# Mutating a minibinder against a Hymenobacter HEAT repeat protein

The site on this HEAT repeat domain-containing protein from Hymenobacter poses a problem of mixed chemistry. Aromatic and aliphatic side chains lie among glutamines, charged groups and exposed loop backbone, so a binder has to cover a greasy surface while accommodating its polar neighbors. All structures here were computed, and every statement about binding is a prediction from the modeled interface, not a measurement.

Target sequence (possibly one domain of the protein): MTPLPAKAIFSALPQYSALPLEELVNGLQHASPQVRAQALAALGSLPSATTLAPMVAAITNAQNRQTPWFGFITVSWVGIVALVETGEAQAQQAAREIISKWDTDERNHLLSWLKDFPAYAQALAA

Starting binder, 65 residues: DDDVRLAEEYFEEMRRRGIRHYEEFDRAWRSYVARYNAGDADITPEDFDFVVRFLLAMAEQALAQ

Modelled complex:
Amino acid sequence: MTPLPAKAIFSALPQYSALPLEELVNGLQHASPQVRAQALAALGSLPSATTLAPMVAAITNAQNRQTPWFGFITVSWVGIVALVETGEAQAQQAAREIISKWDTDERNHLLSWLKDFPAYAQALAA
Amino acid sequence: DDDVRLAEEYFEEMRRRGIRHYEEFDRAWRSYVARYNAGDADITPEDFDFVVRFLLAMAEQALAQ
């Protein structure tokens, strides 16, 4: 198993990292996809026992699956990577289970991007 | 600005090395910068900083391969 790099692809800004859990979870309902993506990144830096359920709910939300955050990367893709970046088996398992239910084109597009990041691709393939 | 310059240097190196999706990321970045410079109210300075942080981290990891 290839270990994840020490530096996360999605690092929360300090003002998001300072927010309490409840406010981050509330941020997942924000109208701005920028805020929703930043909330996901911040939640991904916390223990998955407290964050997994709200992150999964946000990632599986149809609006987040369809809303670009940057380029072809949707809000849900930010959340998938954030789950992998927890380094925790249960969060990585959840990410694998979520994408296994995506349309083939959606899943292949995500995995095509992640081919340049072998540790992430491996975590999602396991 | 220094981070923006560094991100653009990384994009050039990604282009030279044939990193996947370079063209899509380059188009997205140029569009995003243009919107931000035009004063798009939907892109705050914090939003821009988060995107730059992402681009730097992603590029560094891809190029470390």

The binder initially met the target through its second and third helices, the loop preceding helix 2 and its last residue. Each trial mutated the best design so far, called the reference, and was compared with it. Mutations always refer to the binder.

## 1. His21→Phe and Met58→Ile

Together, His21→Phe and Met58→Ile gave a predicted loss. In the binder's loop, His21 had hydrogen-bonded to target Ser112 and rested against Trp113, whereas phenylalanine kept only the tryptophan contact. On helix 3, Ile58 exchanged target Trp113 for Ile9 while retaining Phe117. The missing hydrogen bond may have mattered, but neither mutation was tested alone.

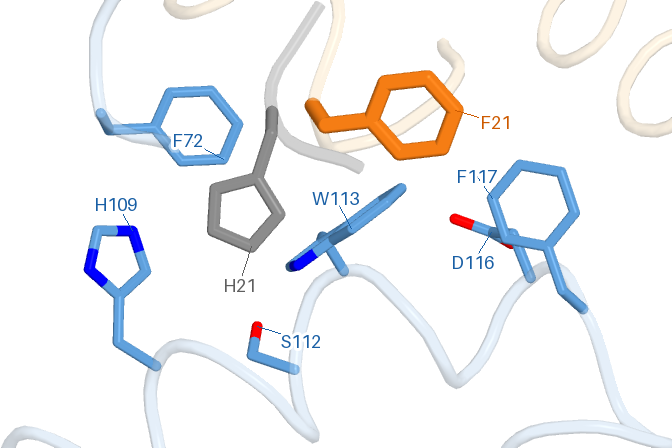
His21→Phe near target Ser112 and Trp113, with the old side chain in gray, the new one in orange and target residues in blue. Here and below, any dashes link polar atoms that lie close in one sampled model; the text follows the consensus of the predictions, so the two can differ.

## 2. Tyr32→Met

A predicted loss followed Tyr32→Met on helix 2. Both side chains touched target Phe70, suggesting that a flexible chain was a poorer partner for that ring than another aromatic group.

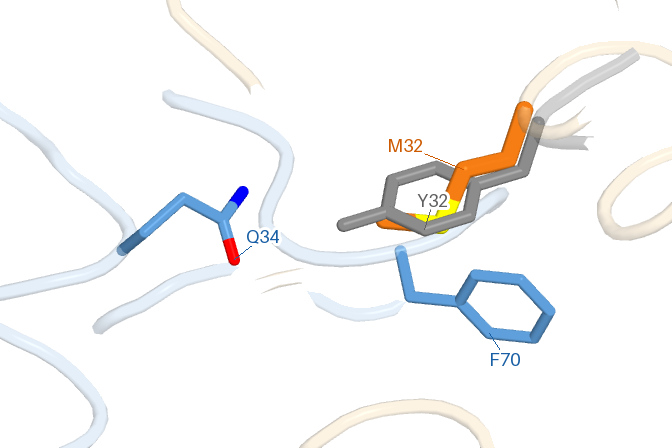
Tyr32→Met with target Gln34 and Phe70.

## 3. Ile19→Leu and Phe50→Tyr

Combining Ile19→Leu with Phe50→Tyr produced a predicted loss. The loop leucine leaned on target Asp116, which isoleucine had only grazed. On helix 3, Tyr50 hydrogen-bonded to the backbone of target Phe10 and Ser11 but gave up phenylalanine's contacts with Ala37 and Ala41. Accommodating the hydroxyl may have drawn the ring out of a favorable nonpolar seat, although the leucine could also have contributed.

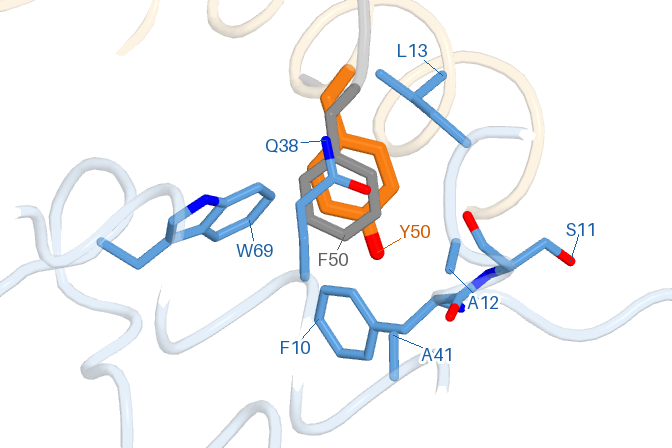
Phe50→Tyr among target Phe10, Ser11, Leu13, Ala41 and Trp69.

## 4. Glu24→Met

Glu24→Met resulted in a predicted loss. Methionine lay against target Phe72, as the helix 2 glutamate had, so its greater hydrophobicity bought no new partner. Binder Arg20 also lost its salt bridge to target Asp116, a possible indirect cost.

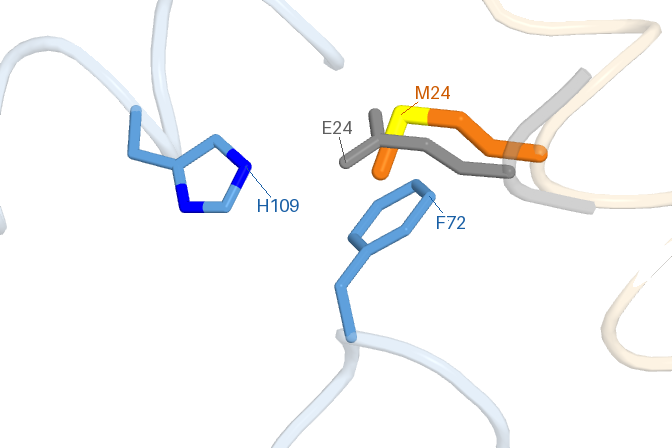
Glu24→Met with target Phe72 and His109.

## 5. Phe25→Tyr and Glu46→Asp

Phe25→Tyr with Glu46→Asp yielded a predicted gain. On helix 2, Phe25 had made nonpolar contacts with target Phe72, Ile73 and Trp113. Tyrosine kept Phe72 and formed a hydrogen bond to Trp113. On helix 3, the shorter Asp46 preserved the hydrogen bond to target Gln15 while settling against Gln15 and Leu13. Either the added polar bond or the closer fit could explain the result, and both mutations entered the reference.

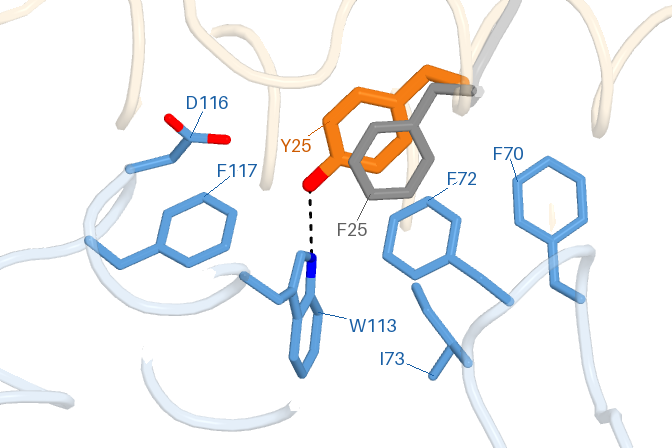
Phe25→Tyr with target Phe72, Ile73 and Trp113.

## 6. Ala28→Met and Met58→Trp

The pairing of Ala28→Met and Met58→Trp led to a predicted loss. Met28 on helix 2 reached beyond alanine's partner, target Phe70, to Gly71 and Phe72. Trp58 touched only target Phe117, like the methionine before it. Binder His21 meanwhile lost contact with target Trp113, so the added bulk at one or both positions may have disturbed the fit.

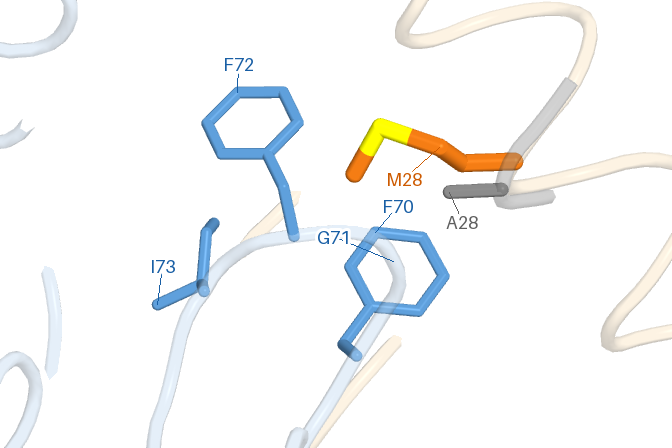
Ala28→Met beside target Phe70, Gly71 and Phe72.

## 7. Val51→Ile

Val51→Ile on helix 3 brought a predicted loss. Both residues contacted target Trp69 and Phe70, while binder Tyr32 no longer rested on target Gln34 after the change. The contacts offered no firm explanation, though valine may already have filled the available space.

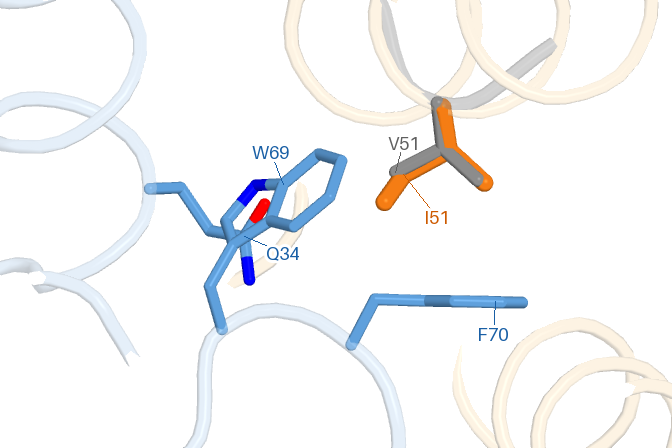
Val51→Ile with target Gln34, Trp69 and Phe70.

## 8. Phe50→Thr and Arg53→Met

A large predicted loss came from Phe50→Thr combined with Arg53→Met. Phe50 had been surrounded by target Phe10, Leu13, Ala37, Gln38, Ala41 and Trp69, whereas threonine offered only a hydrogen bond to Gln38. Met53, a turn further along helix 3, made no lasting contact where arginine had lain against target Ser11 and Leu13. Emptying the aromatic pocket was a plausible cause, but the two effects were not separated.

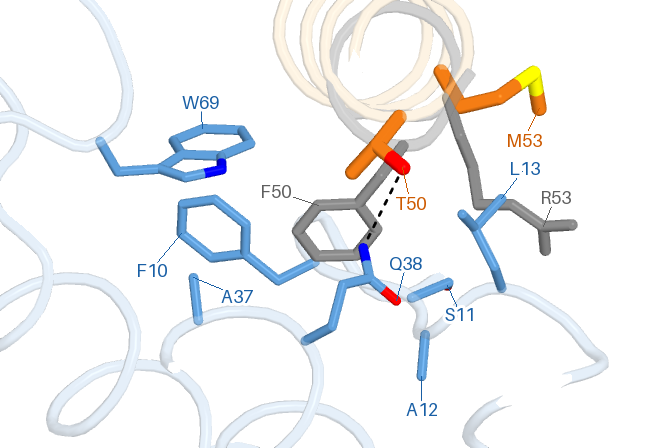
Phe50→Thr and Arg53→Met with target Phe10, Ser11, Leu13, Gln38 and Trp69.

## 9. Ala62→Leu

Ala62→Leu delivered a predicted gain. Near the end of helix 3, alanine had scarcely reached target Asp116, while leucine lay against both Asp116 and Phe117. The longer nonpolar chain probably covered surface that had been left open. Leu62 was carried forward.

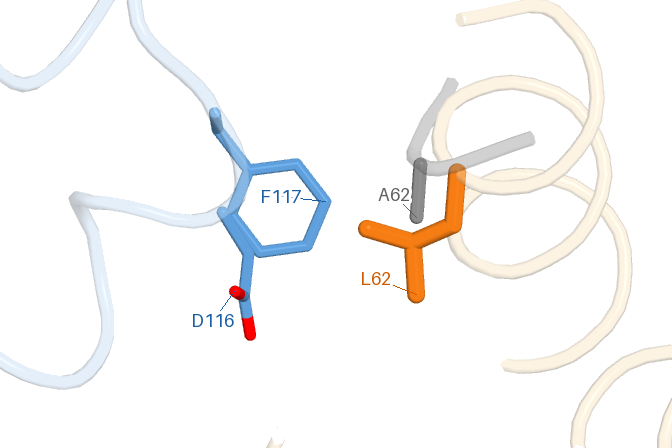
Ala62→Leu with target Asp116 and Phe117.

## 10. Gln65→Val

Predicted binding was essentially unchanged by Gln65→Val. The terminal glutamine had hydrogen-bonded to the backbone of target Asp116, and valine found no steady partner. A bond at the chain's end was apparently worth little, and the reference kept glutamine.

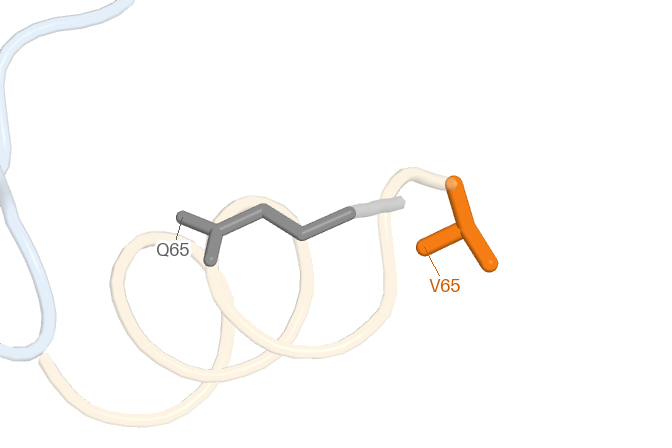
Gln65→Val, with the old binder laid onto the new pose and no target residue close enough to be drawn.

## 11. His21→Phe and Met58→Ile

Applied to the current reference, His21→Phe and Met58→Ile gave a predicted gain. His21 by now only skimmed the target, and phenylalanine nestled against target Phe72, Ser112 and Trp113. Ile58 added target Ile9 to the existing Phe117 contact.

In trial 1, the same pair had sacrificed a hydrogen bond at position 21 and a contact with target Trp113 at position 58. With binder Tyr25, Asp46 and Leu62 in place, both interactions were already absent, which may explain the reversal. Both mutations joined the reference.

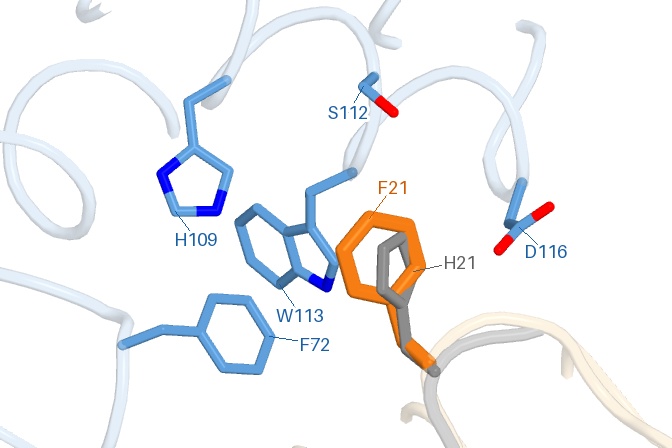
His21→Phe with target Phe72, Ser112 and Trp113.

## 12. Glu24→Ile and Leu62→Phe

Glu24→Ile together with Leu62→Phe caused a large predicted loss. Each kept its predecessor's target partners, Phe72 for position 24 and Asp116 and Phe117 for position 62. Binder Arg20, however, lost its salt bridge to target Asp116 and its hydrogen bond to the Ser112 backbone. Either mutation might have unsettled this polar anchor.

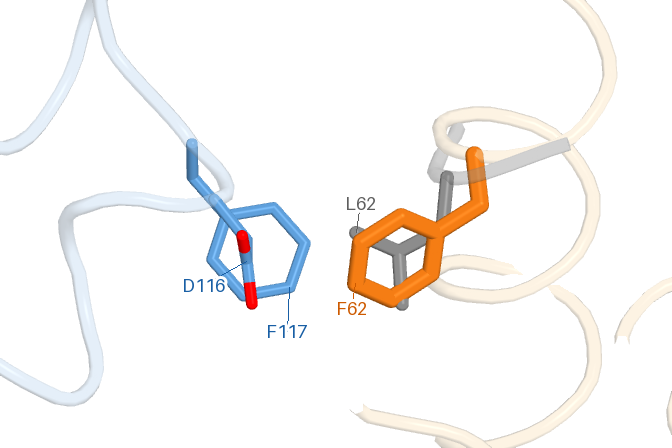
Leu62→Phe with target Asp116 and Phe117.

## 13. Phe54→Ile

On its own, Phe54→Ile incurred a large predicted loss. From the middle of helix 3, the ring had spanned target Ile9, Phe10, Trp69, Phe70, Ile73 and Trp113. Isoleucine picked up Leu13 but no longer reached Phe70, Ile73 or Trp113. Hydrophobicity alone seemed insufficient without the ring's reach and flat face.

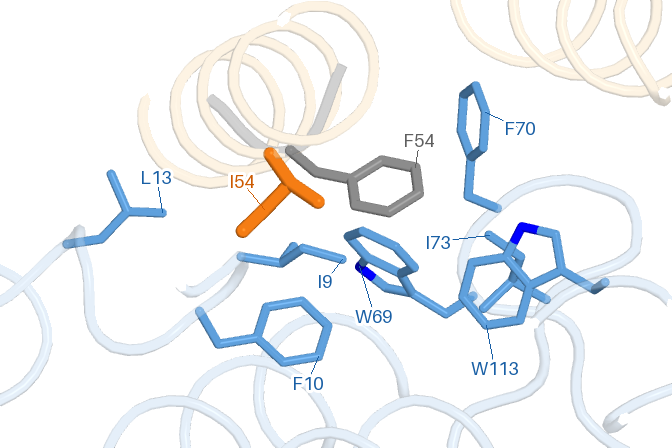
Phe54→Ile among target Ile9, Phe10, Leu13, Trp69, Phe70, Ile73 and Trp113.

## 14. Tyr32→Met and Asp49→Gly

With Tyr32→Met and Asp49→Gly, the predicted loss was large. Tyr32 had hydrogen-bonded to target Gln34 and rested on Phe70, but methionine only brushed them. Gly49 largely gave up aspartate's contact with target Leu13, as did neighboring binder Phe50. Glycine may also have loosened helix 3, compounding a substitution that had been unfavorable in trial 2.

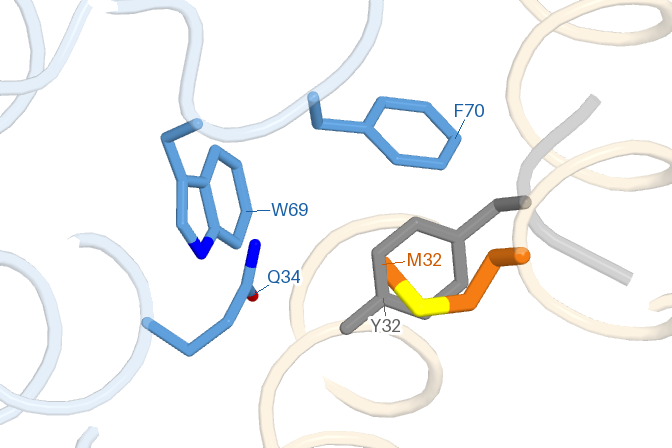
Tyr32→Met with target Gln34, Trp69 and Phe70.

## 15. Asp47→Ala

Asp47→Ala made no appreciable difference to predicted binding. Alanine stayed against target Gln34 but could not reproduce aspartate's hydrogen bond to Gln38. That bond appeared dispensable, or was offset by new contacts from binder Ile43 and Phe50. The reference retained Asp47 on helix 3.

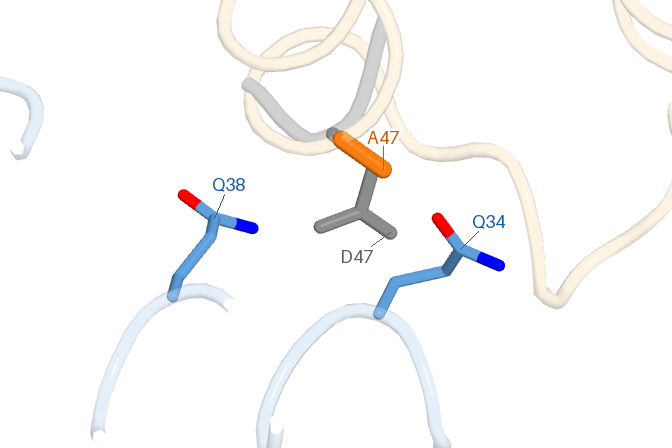
Asp47→Ala with target Gln34 and Gln38.

## 16. Glu24→Val

The outcome of Glu24→Val was a predicted loss. Valine maintained the contact with target Phe72, but binder Tyr25 lost its own. Because the Arg20 salt bridge survived this time, its rupture could not account for every loss at position 24. The position may simply suit a polar, helix-friendly side chain.

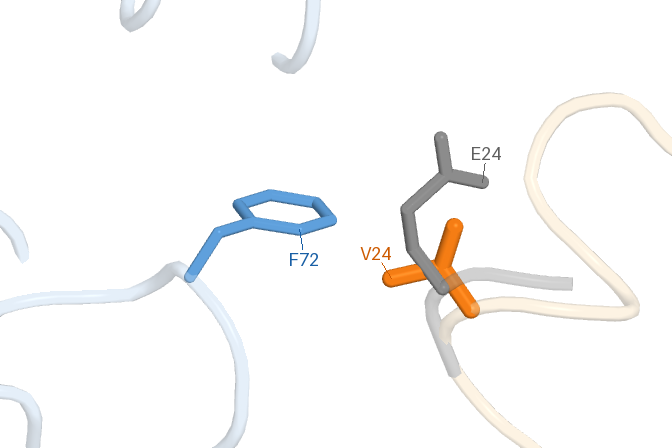
Glu24→Val beside target Phe72.

## 17. Gln61→Leu

Gln61→Leu left predicted binding about level. Late in helix 3, glutamine had touched target Pro5 and Phe117 and hydrogen-bonded to the Lys7 backbone. Leucine kept the first two contacts and lay against Lys7, perhaps replacing the bond with comparable packing. The mutation was not adopted.

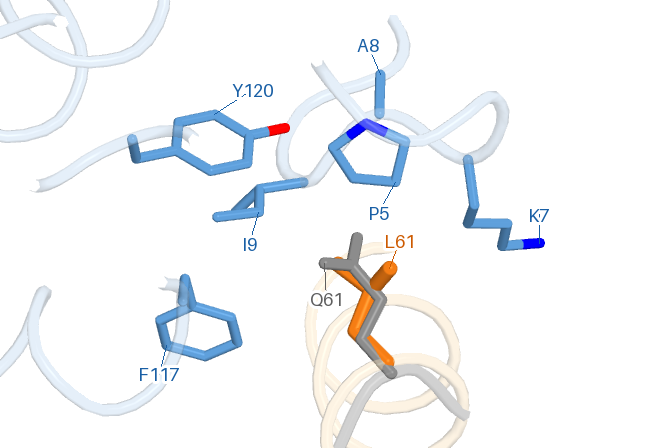
Gln61→Leu with target Pro5, Lys7 and Phe117.

## 18. Ala28→Leu and Gln61→Glu

Introducing Ala28→Leu and Gln61→Glu ended in a large predicted loss. Leu28 extended from target Phe70 to Gly71 and Phe72, while binder Phe21 lost its hold on target Phe72, Ser112 and Trp113. This echoed trial 6 and suggested that bulk at position 28 displaced the loop. Glu61 still touched target Pro5 and Phe117 but lost the backbone bond to Lys7, and its charge beside nonpolar residues may have added to the cost.

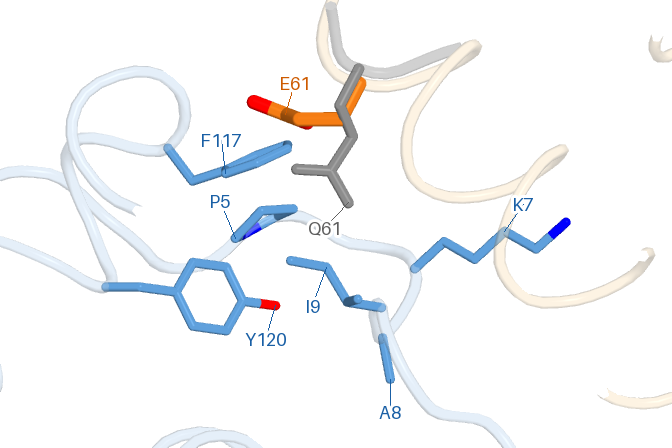
Gln61→Glu with target Pro5, Lys7 and Phe117.

## 19. Asp47→Glu

Lengthening the side chain through Asp47→Glu gave a predicted loss. Glutamate kept the contact with target Gln34 and the hydrogen bond to Gln38, and also reached Val35. Binder Phe50 shifted away from target Leu13. Since alanine had been tolerated here, the extra length was the likelier problem.

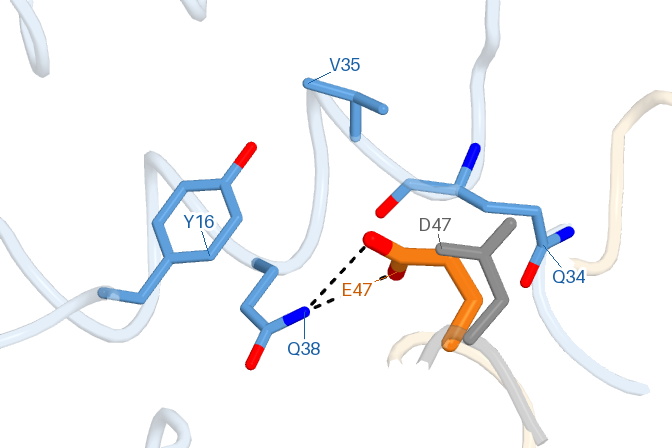
Asp47→Glu with target Gln34, Val35 and Gln38.

## The final design

The best design was the reference established in trial 11, carrying His21→Phe, Phe25→Tyr, Glu46→Asp, Met58→Ile and Ala62→Leu. It showed a large predicted gain over the start, and its interface was modeled with confidence.

Final sequence: DDDVRLAEEYFEEMRRRGIRFYEEYDRAWRSYVARYNAGDADITPDDFDFVVRFLLAIAEQLLAQ

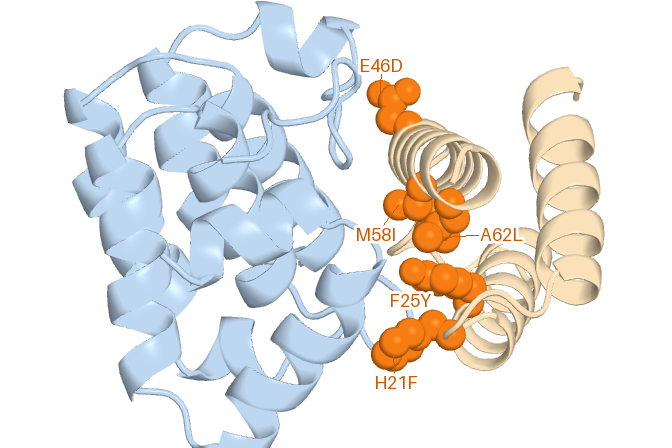
The final complex, with the target in pale blue, the binder in pale orange and side chains that differ from the start as orange spheres.

## What the target wants from a binder

The predictions favored an aromatic core on binder helix 3, with Phe54 spanning the target surface from Ile9 to Trp113 and Phe50 seated by Leu13 and Trp69. Aliphatic residues completed it: Val51 against target Trp69 and Phe70, and Ile58 and Leu62 against Phe117. Binder Phe21 and Ile58 were favored only as a pair, and only after other positions had changed.

Around this core, the favored design combined packing with hydrogen bonds, from binder Tyr25 to target Trp113, Tyr32 to Gln34 and Asp46 to Gln15. It also retained the salt bridges from binder Arg20 to target Asp116 and from binder Glu60 to target Lys7. Hydrogen bonds from binder positions 47, 61 and 65 could each be given up with little predicted effect.

The predictions argued against isoleucine at binder position 54, nonpolar replacements for Glu24, methionine at 32 and added length at 47 or 51. On the weaker evidence of paired mutations, they also discouraged replacing Phe50, enlarging Ala28, placing aromatic rings at 58 or 62, and introducing glycine at 49 or a negative charge at 61.